# Fitting an antibody to a HORMA domain-containing protein

The surface this antibody Fv covered, on a HORMA domain-containing protein from Gammaproteobacteria, ran from loops bearing phenylalanines and glutamates, across a hydrophobic strand, to a positively charged stretch of helix. All structures and changes in binding described here were computed, and none was checked by experiment.

Target sequence: MANRVIGQLRALAAKVATLFAELCEFQQRIWVVSIIKDAYTDTFIVNEGSFEVPMQWMHRKGYSAEMLARVDAMARSQVVQLEFGGQRHRLMRVK

Starting antibody: VH: QVQLVQSGAEVKKPGSSVKVSCKASGYPFALYPLSWVRQAPGQGLEYLGIIKLLLDTTNYNEKFKGRVTITADKSTSTAYMELSSLRSEDTAVYYCARARLDEENGVFTFKVWGQGTMVTVSS VL: DVVMTQSPLSLPVTLGQPASISCRSSQSLVDDDGYDELYWFQQRPGQSPRRLIYEASNRASGVPDRFSGSGSGTDFTLKISRVEAEDVGVYYCMQSVQTPPTFGQGTKLEIK

The two are predicted to dock like this:
Amino acid sequence: MANRVIGQLRALAAKVATLFAELCEFQQRIWVVSIIKDAYTDTFIVNEGSFEVPMQWMHRKGYSAEMLARVDAMARSQVVQLEFGGQRHRLMRVK
Amino acid sequence: QVQLVQSGAEVKKPGSSVKVSCKASGYPFALYPLSWVRQAPGQGLEYLGIIKLLLDTTNYNEKFKGRVTITADKSTSTAYMELSSLRSEDTAVYYCARARLDEENGVFTFKVWGQGTMVTVSS
Amino acid sequence: DVVMTQSPLSLPVTLGQPASISCRSSQSLVDDDGYDELYWFQQRPGQSPRRLIYEASNRASGVPDRFSGSGSGTDFTLKISRVEAEDVGVYYCMQSVQTPPTFGQGTKLEIK
């Protein structure tokens, strides 16, 4: 009885995890990012769903844990400005 | 579930054109770039081009000298690849693939692939 | 274009034994952020390609842990620790540091 119930719970948990992964892909975030250096601004889109893991672009840039936490907490339409490597990074969460 | 379903096999004569369709489902089509890659029989993979659906821009492999055109219809979630002035060496399986595009660096990979469309060019 | 060279092109392997596939690029695959933009794909007979490894060493979601990638710069390796019957197919490396993305010729893995 107990082993069968545990097995059924594990099977359900696996199905839920699969569905959650698929739903999370659709709910992946999008930011408009501007990198401002002296007189130049480079603006582009970071679509989280185009990457393999959440916030991969930010991790690859070397954002600190504090910067990652700030970006992770952004609501839609929120703008965050970060100082990184002598440049200003302006992120706007659009989705 | 994410799916890319392509149109059926085609047999074409040299000098004609082919248009292959790729219908996407299970994800927000307009938010992800879509690319085309081909594979000649018994050979490796070759990139043709990409459409960035969010900004409606395209980029093509220069090797094809303007013979390839990639379009999309967002209302039907369908992308198209047209290859003109067909030659026998264009005989291949043509794949659509949902791509990663790093718009900062232009780097991309291919996450989800269609089933492929065989295009045979013969006299 | 960046030229990608795989070896061997044909790889017969006994079930349960390890396999190793080499991929070399004509130039560095390190991007501006310091990451190797090298990818591995598996194509089973009659199927579309399937992504295995991204950024040289990271397994894609759903890929068994018997697959691993290593290397940097211009020299990369895909390893399968214990080959299973389902691993039969052609393996491709791909670079995406420069446009157009380019693929190796493929390595056909077969069971002896």

HC and LC mark the antibody's heavy and light chains, each numbered sequentially; residues without a chain label belong to the target. Each design was made from, and compared with, the best so far, called the reference.

## HC CDR3 and the middle of the site

The first mutation, HC E104I, replaced a glutamate that lay against Phe44, hydrogen-bonded to Trp57 and formed a salt bridge with Lys61. Predicted affinity hardly moved, so the start remained the reference. The isoleucine found no lasting partner, but new contacts elsewhere, including HC Leu101 against Ile45, may have compensated.

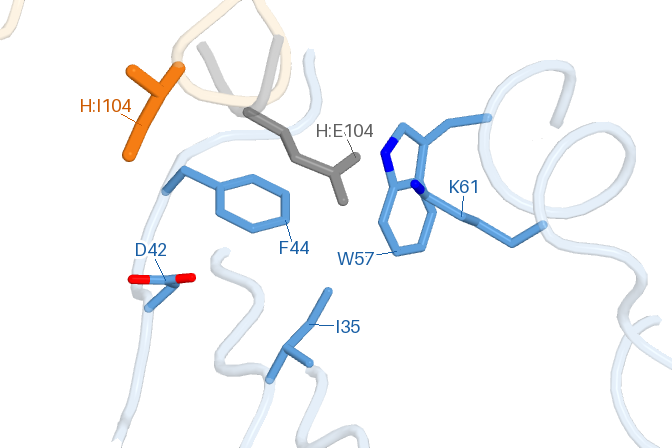
HC E104I near Phe44, Trp57 and Lys61, with the old side chain gray, the new one orange and target residues blue. Each close-up shows one of several predicted models, with close polar atoms joined by dashes; the discussion ignores those that don't recur across predictions.

HC T109D changed a threonine that only grazed Glu52. The design ranked level with the reference and was set aside. The aspartate put negative charge beside Glu52, a repulsion perhaps offset by a new salt bridge from HC Lys111 to that glutamate.

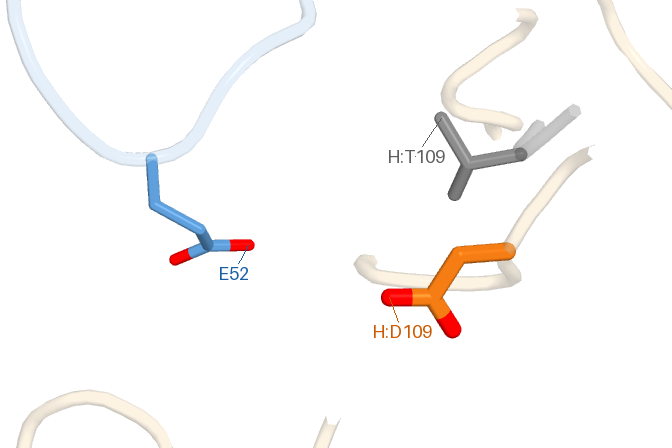
HC T109D beside Glu52.

HC Lys111, in marginal contact with Glu25, Gly49 and Phe51, became aromatic in HC K111Y. The modelled interaction was essentially unchanged, and the lysine stayed. The tyrosine merely brushed Glu25, apparently trading one loose fit for another.

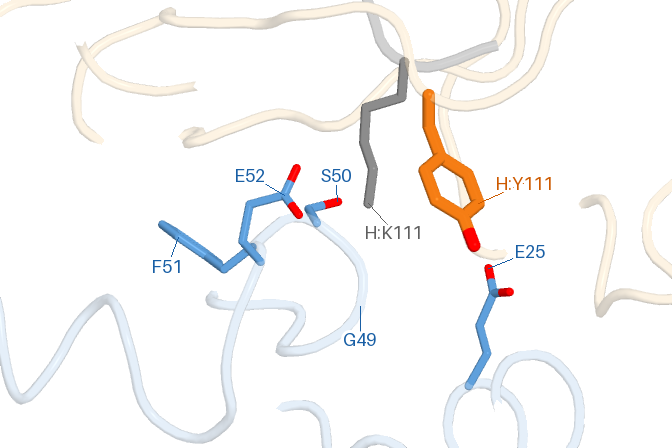
HC K111Y with Glu25 and the loop from Gly49 to Glu52.

HC R100D reversed the charge of a residue resting on Ser50 and Phe51. Predicted affinity rose sharply, and this design became the reference. The aspartate kept the Ser50 contact, while HC Glu103 now met Phe44 and hydrogen-bonded to the Ile45 backbone. Removing a long, positive side chain near Arg60 may have let the loop settle.

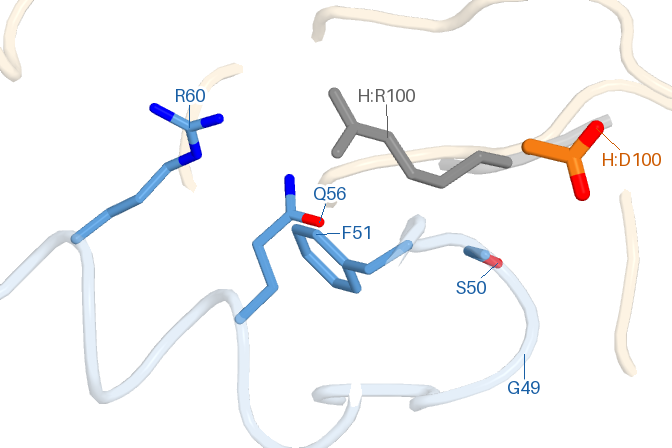
HC R100D with Ser50, Phe51 and Arg60.

## The flanks: the light chain and HC CDR1

In LC Y35I+Y54F+A60R, the original residues lay against Arg60, against Glu52 and just within reach of Glu52, respectively. The design ranked lower. Each replacement kept its partner, and LC Glu55 gained a hydrogen bond to Gln56, so the contacts did not explain the decline.

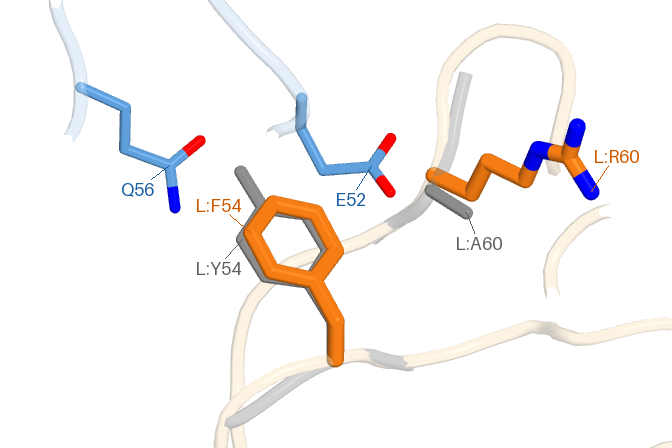
LC Y54F+A60R near Glu52 and Gln56.

HC Y27R altered a tyrosine with no consistent target contact in this reference. The mutation was predicted to destabilize the complex severely. No reliable binding pose emerged; possibly the ring helped to shape HC CDR1 in a way arginine could not.

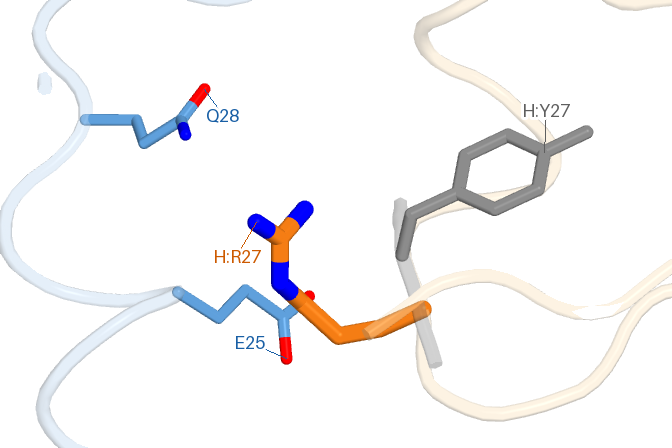
HC Y27R, overlaid on the reference pose, near Glu25 and Gln28.

LC Y54R put a positive charge in place of the framework tyrosine lying against Glu52. Predicted affinity fell steeply, and the antibody could not be placed with confidence. Although opposite charges attract, LC Arg51 already paired with Glu52, and another arginine may have crowded the site while sacrificing the ring's packing.

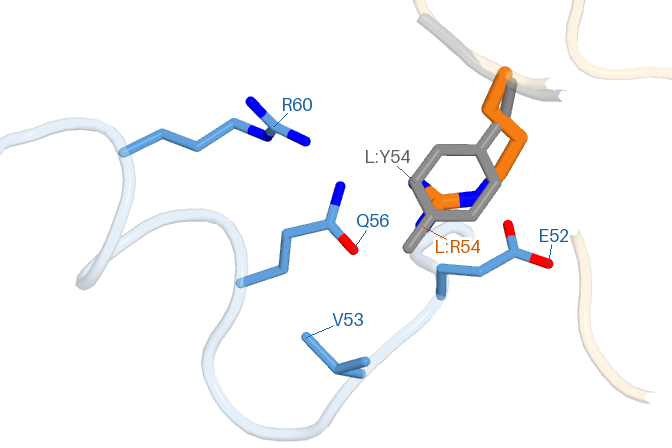
LC Y54R, overlaid on the reference pose, near Glu52 and Gln56.

## Ile45 and the loop from Gly49 to Glu52

HC L55Y+D100A+D102N replaced a leucine that had no steady partner and aspartates that touched Ser50 and Phe51. The combination was expected to enhance affinity and became the reference. HC Tyr55 skimmed Ile45, while HC Ala100 and HC Asn102 kept their predecessors' contacts. This design alone could not apportion credit, but it suggested that HC position 100 did not require a negative charge.

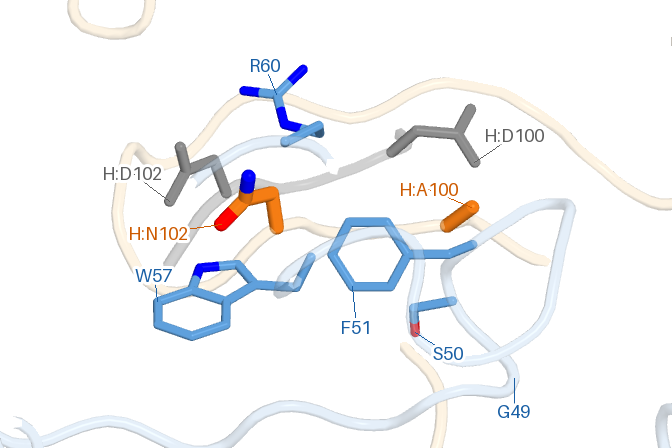
HC D100A+D102N with Ser50, Phe51 and Trp57.

By now HC Lys111 was hydrogen-bonding to the backbone of Gly49 and Phe51, and HC K111F exchanged it for phenylalanine. The modelled interaction got stronger, and the mutation was carried forward. The ring lay along Ser50, Phe51 and Glu52, probably covering surface without the cost of burying a charge. Tyrosine had brought no benefit here, which could reflect its hydroxyl or the different loop sequence around it then.

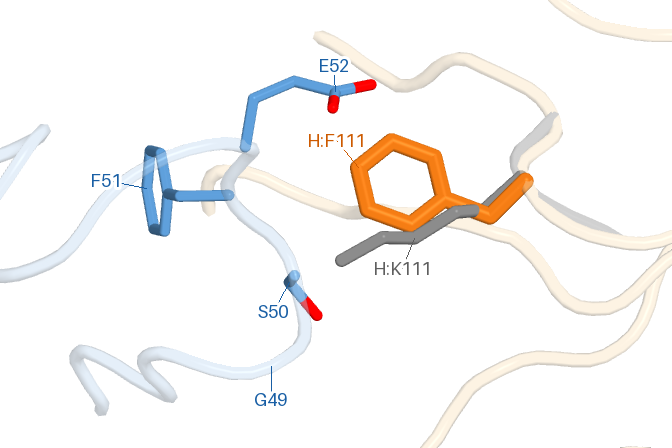
HC K111F with Ser50, Phe51 and Glu52.

HC L54F+L101Y+F111K undid that substitution and enlarged leucines that contacted Ile45 and grazed Ser50. The design ranked far lower. The new rings made much the same contacts as the leucines, and the lysine resumed its backbone hydrogen bonds. Losing HC Phe111 probably contributed, though the added bulk may also have mattered.

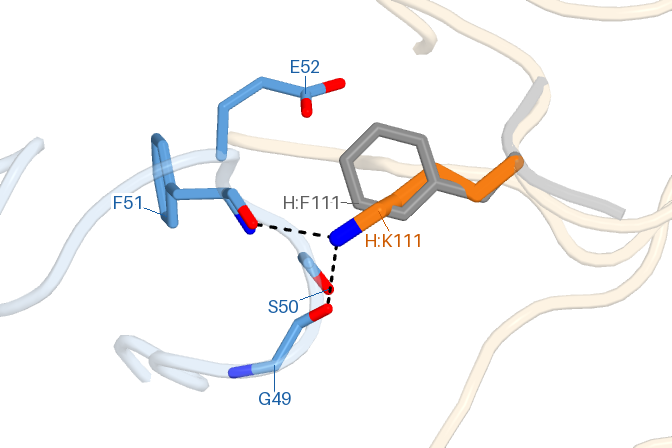
HC F111K beside the loop from Gly49 to Glu52.

## The basic helix and Phe26

HC E104Y + LC E37W+E55H removed glutamates that formed salt bridges with the helix, the first to Lys61 and the others to Arg60. Together they were expected to reduce affinity greatly. Without a trustworthy pose, the likeliest reading was that bulky rings could not substitute for acids on this positive patch.

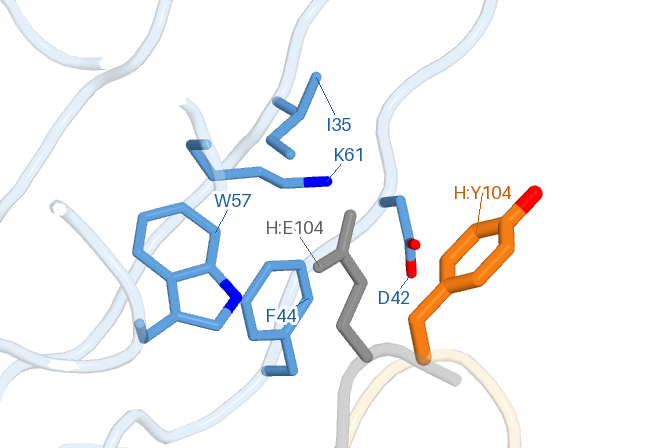
HC E104Y, overlaid on the reference pose, near Phe44, Trp57 and Lys61.

HC Y27E changed a tyrosine that, in the current reference, leaned on Phe26. Predicted affinity fell. Glutamate scarcely reached Phe26, and HC Arg98 and HC Phe111 lost contacts along Gly49 to Phe51. A charged group seemed a poor replacement for one ring against another.

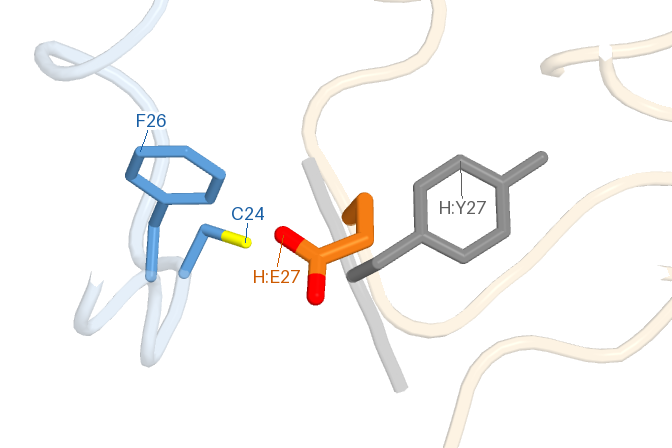
HC Y27E near Cys24 and Phe26.

HC F29I+A30V + LC Y35P altered two residues without lasting target contacts and a tyrosine lying against Arg60. The modelled interaction got much weaker. Proline still touched Arg60, but the antibody shifted, separating HC Tyr27 from Phe26, HC Ala100 from Ser50 and HC Asn102 from Phe51. Altered loop shapes in either chain could have been responsible.

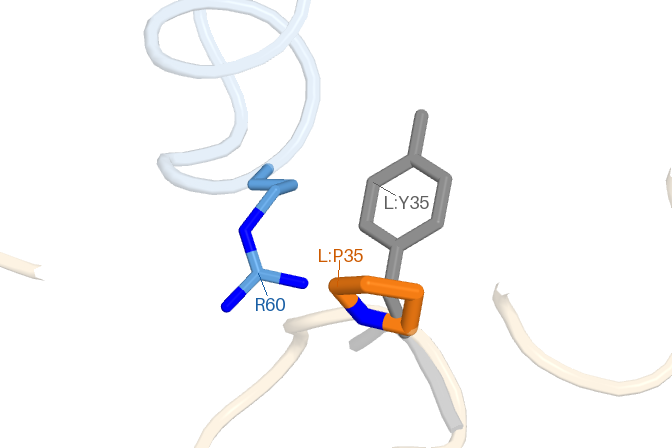
LC Y35P beside Arg60.

## Between Phe26 and Phe51

HC P28L+R98G+N105G replaced a proline against Phe26, an arginine hydrogen-bonded to the Gly49 backbone and an asparagine at the fringe of Arg60. The design ranked far below the reference and gave no dependable pose. The glycines may have loosened HC CDR3, although their effects could not be separated from losing the proline.

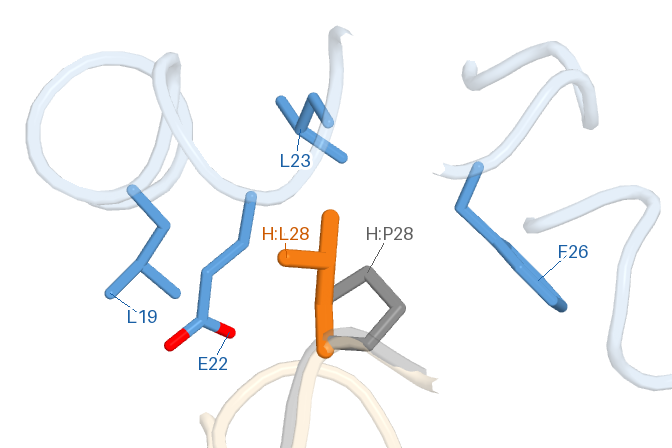
HC P28L, overlaid on the reference pose, near Leu19, Leu23 and Phe26.

HC R98S+A100V+L101I changed the same arginine, along with the alanine on Ser50 and the leucine grazing it. This set was predicted to destabilize the complex. Valine and isoleucine preserved the old contacts, but serine lost the bond to Gly49. Either that loss or the stiffer, beta-branched residues could account for the result.

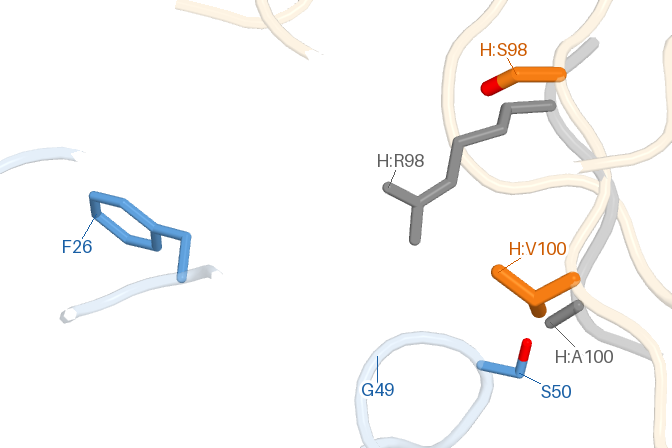
HC R98S+A100V with Phe26, Gly49 and Ser50.

HC N102D returned the asparagine against Phe51 to aspartate. Predicted affinity dropped sharply, although the Phe51 contact survived. Because these side chains are nearly identical in shape, the likely cause was chemical: a charge held against a hydrophobic ring, in an already acidic loop. This also suggested that HC D102N had contributed to the earlier gain.

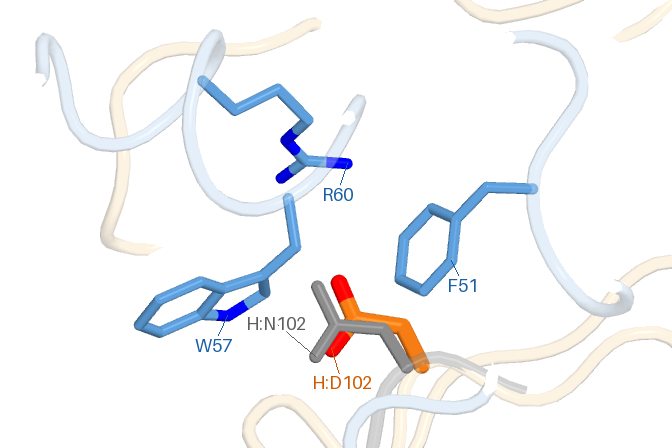
HC N102D with Phe51, Trp57 and Arg60.

HC Y27M swapped the tyrosine on Phe26 for a flexible hydrophobic side chain. The design ranked lower. Methionine did not stay in contact with the target, and the contacts along Gly49 to Phe51 slipped as they had with glutamate. The ring's shape, beyond its hydrophobicity, appeared to matter.

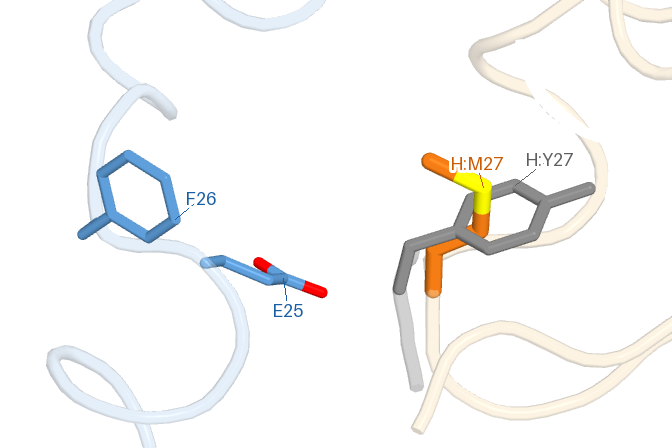
HC Y27M near Glu25 and Phe26.

## The whole interface

The best design was the reference established by HC K111F. It carried HC L55Y+R100A+D102N+K111F with an unchanged light chain, had a confidently predicted interface and ranked far higher than the start.

Final sequence: VH: QVQLVQSGAEVKKPGSSVKVSCKASGYPFALYPLSWVRQAPGQGLEYLGIIKLLYDTTNYNEKFKGRVTITADKSTSTAYMELSSLRSEDTAVYYCARAALNEENGVFTFFVWGQGTMVTVSS VL: DVVMTQSPLSLPVTLGQPASISCRSSQSLVDDDGYDELYWFQQRPGQSPRRLIYEASNRASGVPDRFSGSGSGTDFTLKISRVEAEDVGVYYCMQSVQTPPTFGQGTKLEIK

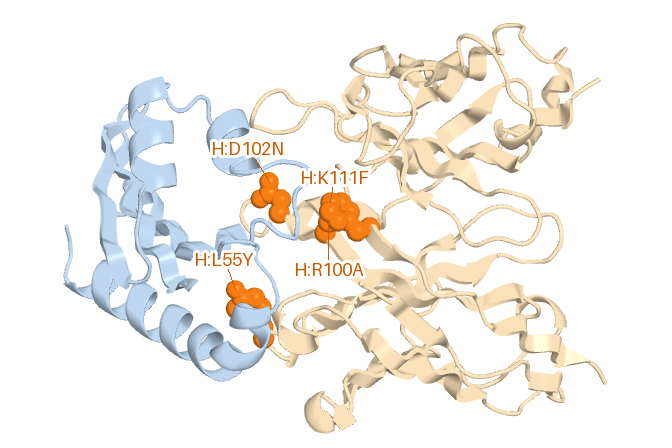
The final complex, with the target pale blue, the antibody pale orange and side chains that differ from the start as orange spheres.

Against the loop from Gly49 to Glu52, the predictions favored a small residue at HC 100, neutral asparagine at HC 102 and phenylalanine at HC 111, with HC Arg98 retained to bond to the backbone. On one side, they favored tyrosine at HC 27, which joined HC Pro28 and HC Tyr32 around Phe26. On the other, LC Tyr54 and LC Arg51 held Glu52.

At Arg60 and Lys61, the preferred models kept an acidic cluster of LC Asp31, LC Asp33, LC Glu37, LC Glu55 and HC Glu104, although the last could be replaced by isoleucine in the starting design without apparent cost.

The predictions argued against arginine at HC 100 or LC 54, aspartate at HC 102, losing the ring at HC 27, and exchanging several helix-facing acids for bulky rings at once.